Tuning a minibinder against NAD(P)H dehydrogenase (quinone)

The target is NAD(P)H dehydrogenase (quinone) from Actinomycetota.

Target sequence: MARALVVYESMFGNTKAIAEAIGQALAADVVEVSDAPDVLPDDVGLVVVGAPTHAFSLSRPATRQSAANQATGDLVSTGRGVREWLDTLAPLGHHVTAHAFDTRVKVGWLPGSAAKAIAKRLRALHFQVPGKPMSFHVGGTPGPLLVGEPARADAWARSILAEART

Starting binder, the first baseline: MTREEAERLLRELVERVKEVQRRLGLEPDPDLDVPSNESFYEAMRGYSPEEARRRQFDRTSLGRLAAASF

Here is the predicted structure of the unmutated complex.
Amino acid sequence: MARALVVYESMFGNTKAIAEAIGQALAADVVEVSDAPDVLPDDVGLVVVGAPTHAFSLSRPATRQSAANQATGDLVSTGRGVREWLDTLAPLGHHVTAHAFDTRVKVGWLPGSAAKAIAKRLRALHFQVPGKPMSFHVGGTPGPLLVGEPARADAWARSILAEART
Amino acid sequence: MTREEAERLLRELVERVKEVQRRLGLEPDPDLDVPSNESFYEAMRGYSPEEARRRQFDRTSLGRLAAASF
Repeated sequence: MARALVVYESMFGNTKAIAEAIGQALAADVVEVSDAPDVLPDDVGLVVVGAPTHAFSLSRPATRQSAANQATGDLVSTGRGVREWLDTLAPLGHHVTAHAFDTRVKVGWLPGSAAKAIAKRLRALHFQVPGKPMSFHVGGTPGPLLVGEPARADAWARSILAEART
Repeated sequence: MTREEAERLLRELVERVKEVQRRLGLEPDPDLDVPSNESFYEAMRGYSPEEARRRQFDRTSLGRLAAASF
């Protein structure tokens, strides 16, 4: 049976909490993006990738430094972001299904979604991306997640698992 | 507001977002997610263009959101 992997970037813990809920539901290995493999193991068949939205998209060195300057403690992710990991990832040697999520404020008209950027890059890397990107909502910086978001993450992950078994 | 007004306003919003990115020293992001004209119209239909600009596109408000990490 193919293994599932959840890769996440997180600054203040919101994205990490969602990634952990997804990982529990999928029985997946959950890794912070600095520890993610640059060559996907042959036994990984499902990858879920998550990141916080920074400056309307995936983080960049400048936006990560800005988060570090504003933090009162250590950030969760202190190295590269998901953008750099996906730019580094070796060509797939086998079929892999992928899904994308982000954390962001709940403002429907506002441009910017890390999840859509992730999904676009995953498709360009030849992952099979069967679903829509998913957003989980925070009340602001540094959060917290809105009530019910971990439960939404669990439900989403269970739908991914059900789709994978068909 | 009309659909035509909303489409014009969306183009203005996208340009303001790009300007905020430039002020942060970032190159334009080819992955910037822009809402569809229909989605944006549905969000904005109850506002005049002037009210929408004042309440939702204030440069200071966009600057704070652009600096935030979620």

Nothing here is measured in a lab: structures and outcomes alike are computed predictions.

Does the binder mutant L32E+D33E+S69I enhance binding? Result: no, predicted binding falls, and the baseline stays. The mutant has no reliable pose, so only the old contacts can guide us. Binder D33 forms a salt bridge with target K116, and S69 hydrogen-bonds to target H54. Glutamate may be too long for the first job, and isoleucine lacks a hydroxyl for the second. L32E also puts a charge near target F56 and P111.

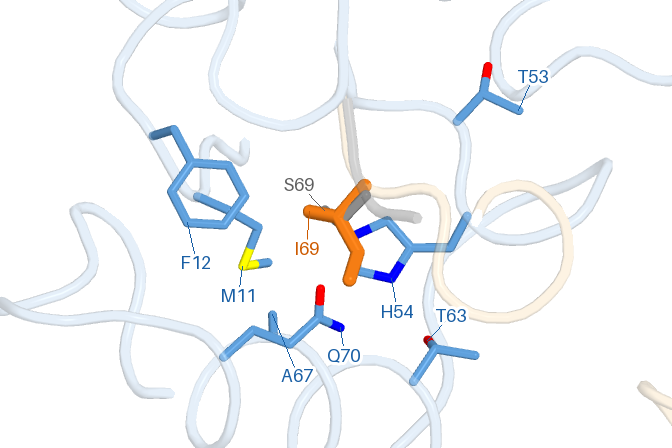
S69I near target T53 and H54, with the old side chain gray, the new one orange and target residues blue. Here and below, any dashes link polar atoms that lie close in one sampled model; the discussion ignores those that don't recur across predictions.

How would you characterise the effect of E27N+F40M+M44A? Result: unfavourable, as modelled binding suffers, and the mutant is dropped. Binder F40 and M44, in helix 2, both lie against target W109. Losing a ring and shortening a methionine plausibly strips cover from that tryptophan, though the new pose is too uncertain to tell. Binder E27 holds target R60 through a backbone hydrogen bond, which asparagine could in principle keep.

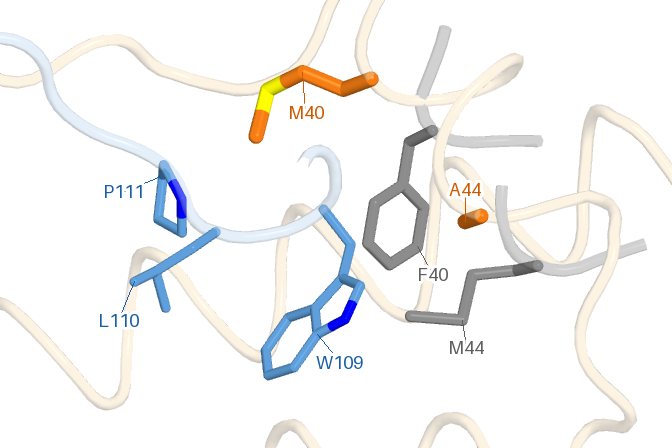
F40M+M44A beside target W109, L110 and P111.

What does S39T+A67R+S69L do to affinity? Result: it raises predicted affinity, and this becomes the baseline. Binder T39 now grazes target G108, and R67 grazes target Q70 and T141. Binder L69 gives up serine's hydrogen bonds for light contact around target H54, while binder L32 settles against target P111. Meanwhile binder D31 loses its salt bridge to target R83, and F70 its hold on target T53. These mixed changes do not readily explain the gain.

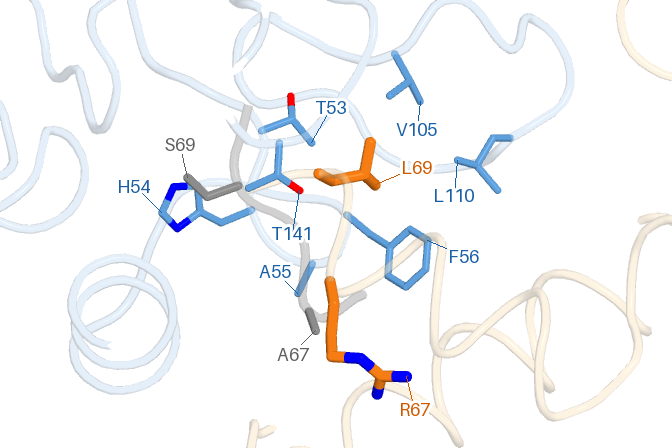
S69L+A67R with target T53, H54, A55 and T141.

Is it true that L26W+D29N+L62S leaves binding unaffected? Result: no, predicted binding drops sharply, so the baseline stands. In the loop after helix 1, binder D29 forms salt bridges with target R60 and R83, which neutral asparagine cannot replace. Tryptophan may also crowd the spot where binder L26 meets target R60 and T63. L62S removes a nonpolar side chain near target L110. With no dependable pose, all three remain suspects.

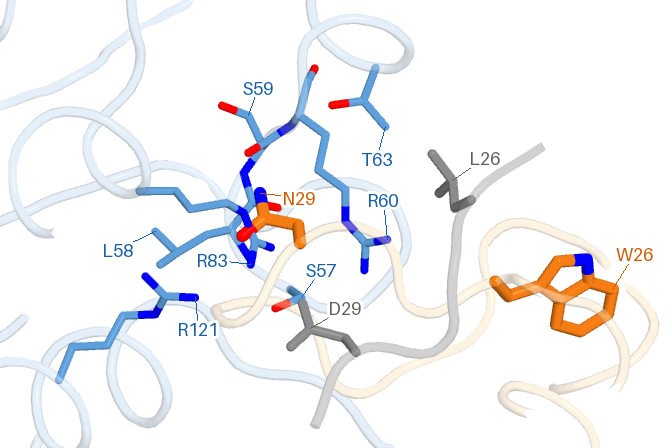
D29N+L26W laid onto the earlier design's pose, near target S57, R60, T63 and R83.

With V17W+Q56Y+F70V, does the binder become less sticky? Result: yes, far less in the prediction, and the mutant is discarded. Binder V17, in helix 1, fits against target F56 and P111, where tryptophan may be too large. Binder Q56 lies on target W109, and the terminal F70 makes only glancing contacts in this baseline. The mutant cannot be placed with confidence, so its contacts offer no verdict.

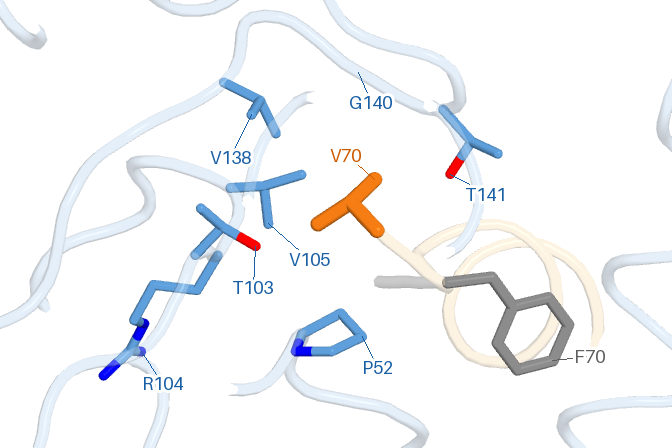
F70V among target P52, T103, R104, V105 and V138.

Does F40M+A66I+R67H enhance binding? Result: no, computed binding weakens, and the baseline is unchanged. Binder F40 again loses the ring that meets target W109. In helix 4, binder A66 sits against target F56, where branched isoleucine may not fit, while R67 has little contact to lose. The pose is unreliable, and although F40M has now appeared in two weaker mutants, neither isolates it.

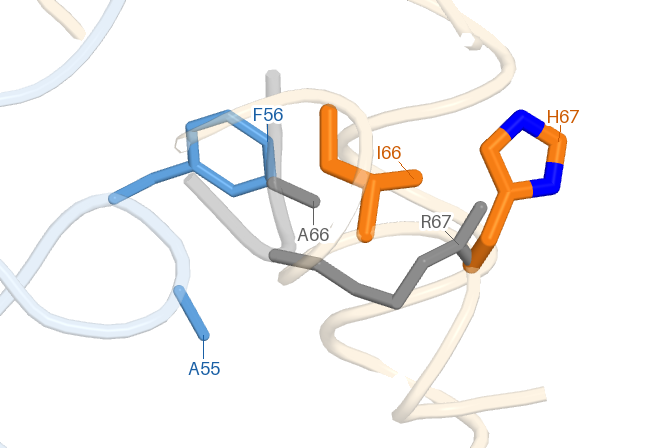
A66I+R67H near target A55 and F56.

What is the effect of Q56F+L65F? Result: favourable, with predicted binding improved, and both substitutions are carried forward. Binder F56, in helix 3, keeps glutamine's contact with target W109 but offers a nonpolar ring. Binder L65 rested only on target L110, whereas F65 also reaches target F56 and V107. Broader coverage of this hydrophobic patch is a likely explanation. Binder F70 also gains a backbone hydrogen bond with target M11.

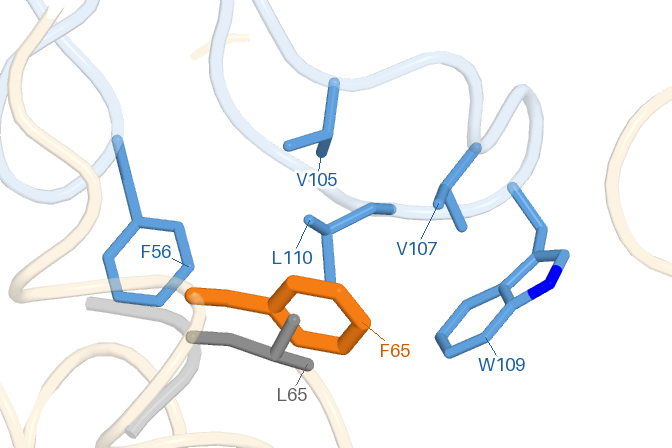
L65F with target F56, V107, W109 and L110.

What does V17A+D31E+R67H do to affinity? Result: it lowers modelled affinity, so we keep the baseline. Binder A17 still meets target F56 but no longer reaches P111. Binder E31 retains the salt bridge to target R121 and loses the one to K120, suggesting that equal charge does not guarantee equal fit. Binder H67 stays peripheral. Despite some new contacts elsewhere, binder F57 slips off target W109, and binder F65 off target F56.

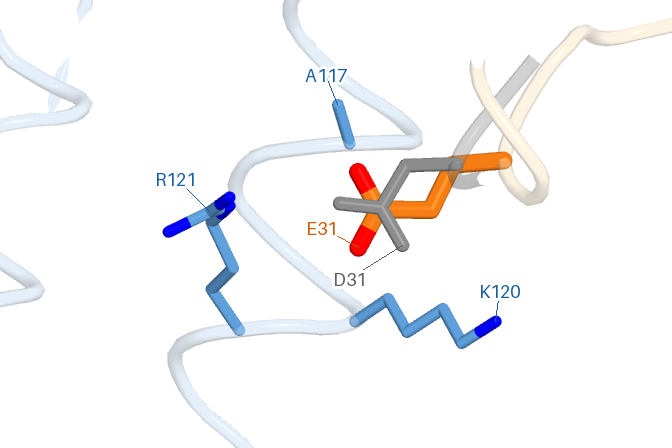
D31E beside target A117, K120 and R121.

Is binding unaffected by L24K+F65I+F70L? Result: no, predicted binding falls steeply, and none of these is kept. Binder F70 now occupies a pocket lined by target P52, T103, R104, V105, V138 and G140. Leucine holds only P52 and T103, and the backbone bond to target M11 goes. Binder I65 likewise retreats to target L110 alone, while K24 hardly engages. Both rings seem to cover surface that smaller side chains cannot.

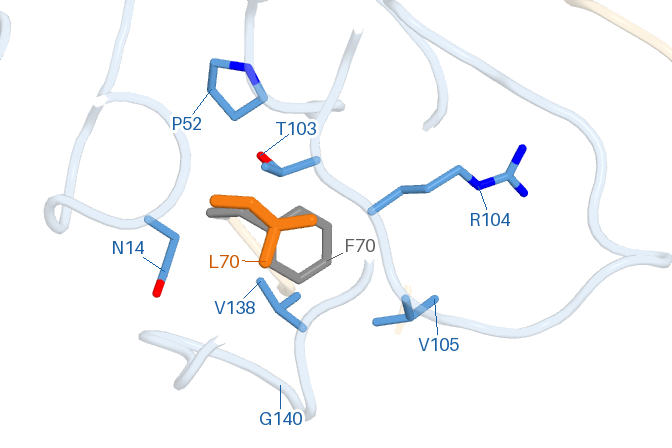
F70L among target P52, T103, R104, V105, V138 and G140.

Does T39S+A43Y make the binder less sticky? Result: no, it is predicted to be about equally sticky, and the baseline is retained. In helix 2, binder Y43 keeps alanine's contact with target W109 and adds G108, while S39 loses threonine's faint touch on G108. Extra contact need not bring extra predicted affinity.

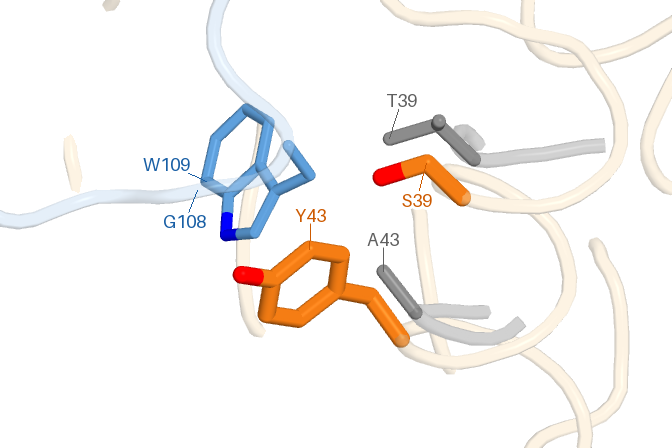
A43Y+T39S beside target G108 and W109.

Does E27L+F57L enhance binding? Result: no, computed binding is greatly reduced, and the mutant is set aside. Binder E27 has its backbone bond to target R60, and binder F57 lies on target W109. Leucine removes a negative charge near the arginine and a ring beside the tryptophan. No trustworthy pose emerges to show which matters.

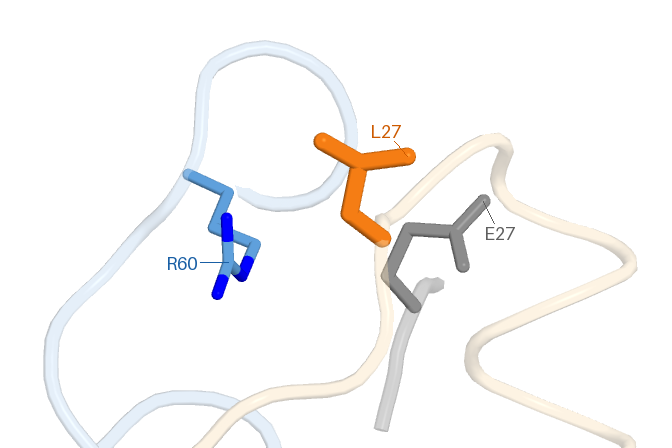
E27L beside target R60.

How would you characterise Q21I+F40R+F70W? Result: strongly unfavourable for predicted binding, so the baseline holds. Isoleucine cannot make binder Q21's hydrogen bond to the backbone of target A55. Arginine brings charge to where binder F40 covers target W109, and tryptophan may overfill the pocket that holds binder F70. These are inferences, since the mutant finds no convincing pose.

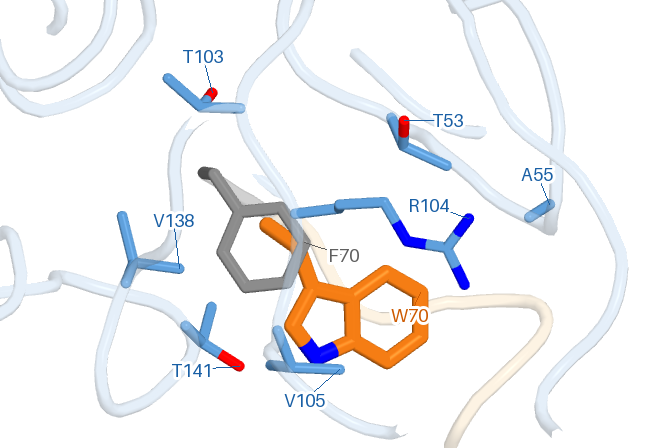
F70W near target T103, R104, V105 and V138.

What does F57L+S61R+G63I do to affinity? Result: predicted affinity rises, giving a new baseline. Binder L57 lets go of target W109, and positions 61 and 63 make no lasting target contact before or after, so contacts do not explain the gain. Replacing glycine might steady helix 4. F57L is evidently tolerable here, which turns suspicion toward E27L in the earlier pair.

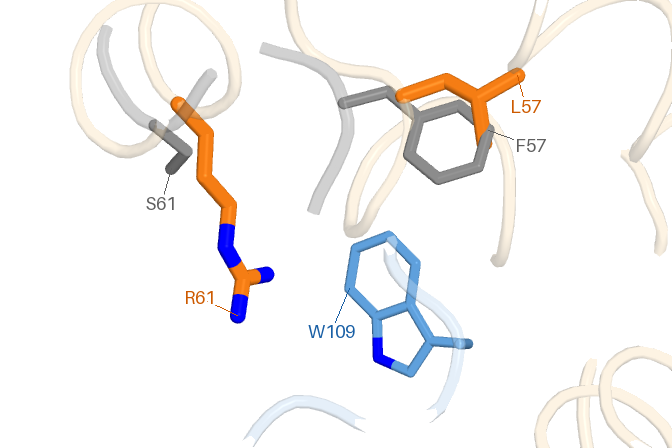
F57L+S61R near target W109.

Is it true that L26F+A66N+L69A leaves binding alone? Result: no, modelled binding drops heavily, and the baseline stays. Binder F26 keeps leucine's contacts with target R60 and T63. Binder N66, however, shifts to target T141, abandoning alanine's snug fit on target A55 and F56 and its backbone bond with A55. Binder L69 has by now settled against target H54, S66 and A67, and alanine gives up nearly all of that. The binder's tail appears to lose its seating.

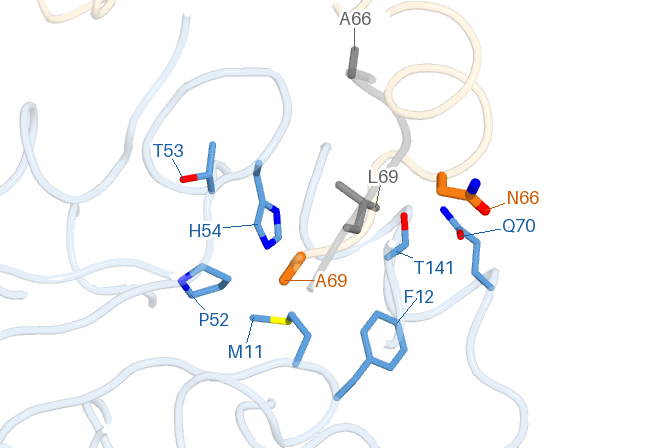
L69A+A66N with target T53, H54 and T141.

With A52V+A68F, does the binder become less sticky? Result: no, it is predicted to be stickier, and both substitutions join the baseline. Binder A68 only skims target T53 and T141, whereas F68 rests on the nonpolar target V105. Position 52, in helix 3, stays clear of the target, and binder Q21 loses contact with target F56. The new ring is the likelier contributor, though it is not tested alone.

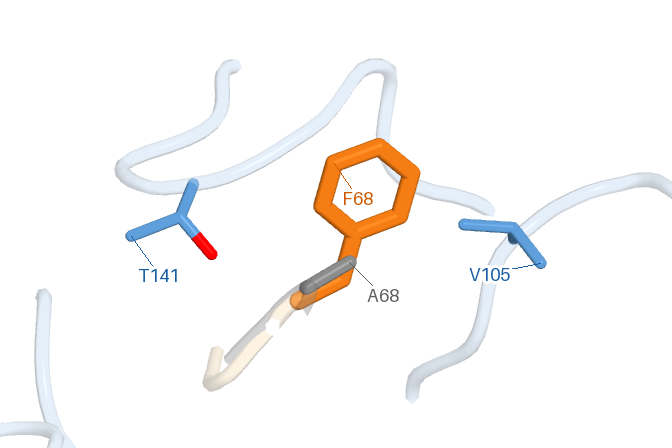
A68F beside target V105 and T141.

Does L26F+E27D+A66R enhance binding? Result: no, predicted binding is much weaker, and the mutant is dropped. Binder F26 loses target T63, and D27 loses the backbone bond to target R60. Binder R66 leaves target A55 and F56 for Q70 and T141. The tail rearranges: binder F68 gains contacts, but F65 loses target V105 and V107. Once more, a larger residue at 66 accompanies a displaced tail.

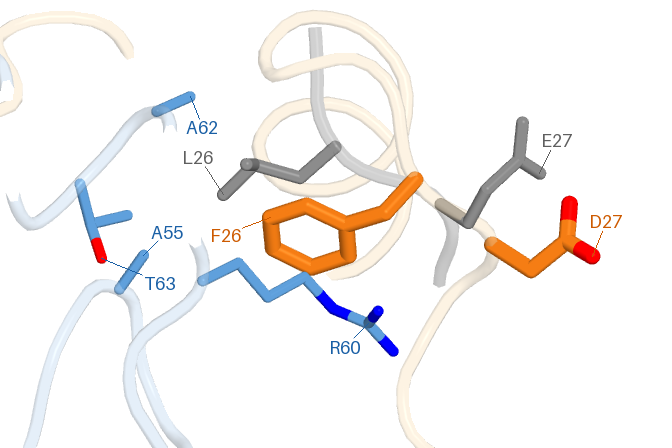
L26F+E27D near target R60 and T63.

What is the effect of L10Q+Q21M+R45K? Result: favourable, as computed binding improves, and this is the new baseline. Binder M21 trades glutamine's hydrogen bond to target A55 for packing against target F56, a ring that should suit its flexible, nonpolar side chain. Positions 10 and 45 stay off the interface but cannot be ruled out. Elsewhere, binder P35 moves from target P111 to L110, and D31 loses its salt bridge to target K120.

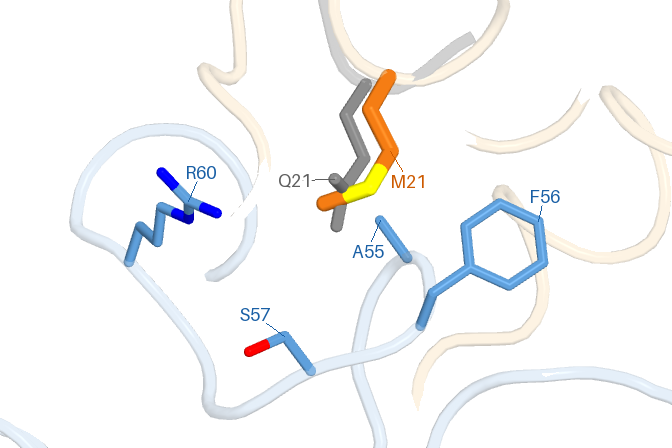
Q21M with target A55, F56 and S57.

What does L32I+L69D do to affinity? Result: it lowers predicted affinity, and the baseline is kept. Binder I32 makes the same faint contacts as leucine. Binder D69 gains a hydrogen bond to target Q70 but stops packing against target H54 and S66, while binder D31 comes away from target A117. The new polar bond apparently does not repay the lost packing.

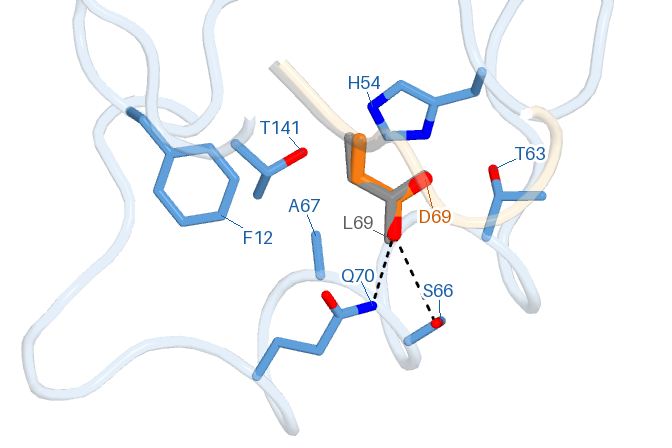
L69D with target H54, S66, A67 and Q70.

The best design overall is the baseline reached with L10Q+Q21M+R45K. It has a confidently modelled interface and is predicted to bind far better than the starting binder.

Final sequence: MTREEAERLQRELVERVKEVMRRLGLEPDPDLDVPSNETFYEAMKGYSPEEVRRRFLDRTRLIRFARFLF

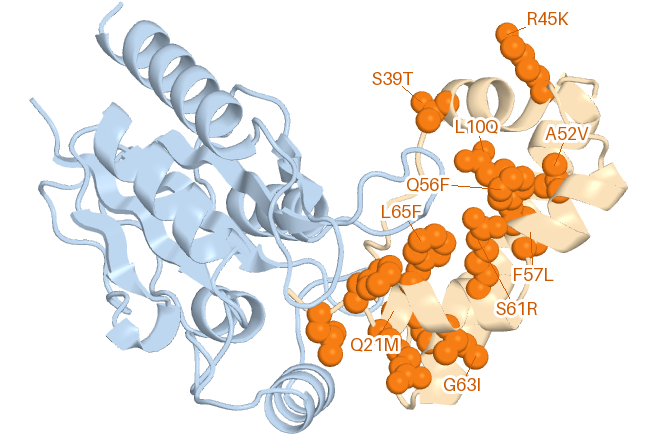
The final complex, with the target pale blue, the binder pale orange and side chains that differ from the start as orange spheres.

So what does this target want? The predictions favor nonpolar cover for target F56, W109, L110 and P111, supplied by binder L13, V17, M21, P35, A43, M44, F56 and F65. They favor an acidic loop, with binder D29 pairing with target R60 and R83, D33 pairing with target K116, and L26, E27 and D31 left in place. At the binder's end, they favor a small alanine at 66, phenylalanine at 68 against target V105, leucine at 69 against target H54, and phenylalanine at 70 in the pocket by target T103 and V138.

Substitutions always come in groups here, so the warnings are tentative. The predictions argue against enlarging binder position 66, shrinking 65, replacing F40, L69 or F70, changing the size of V17, and altering the loop's acidic residues, even when the charge is preserved.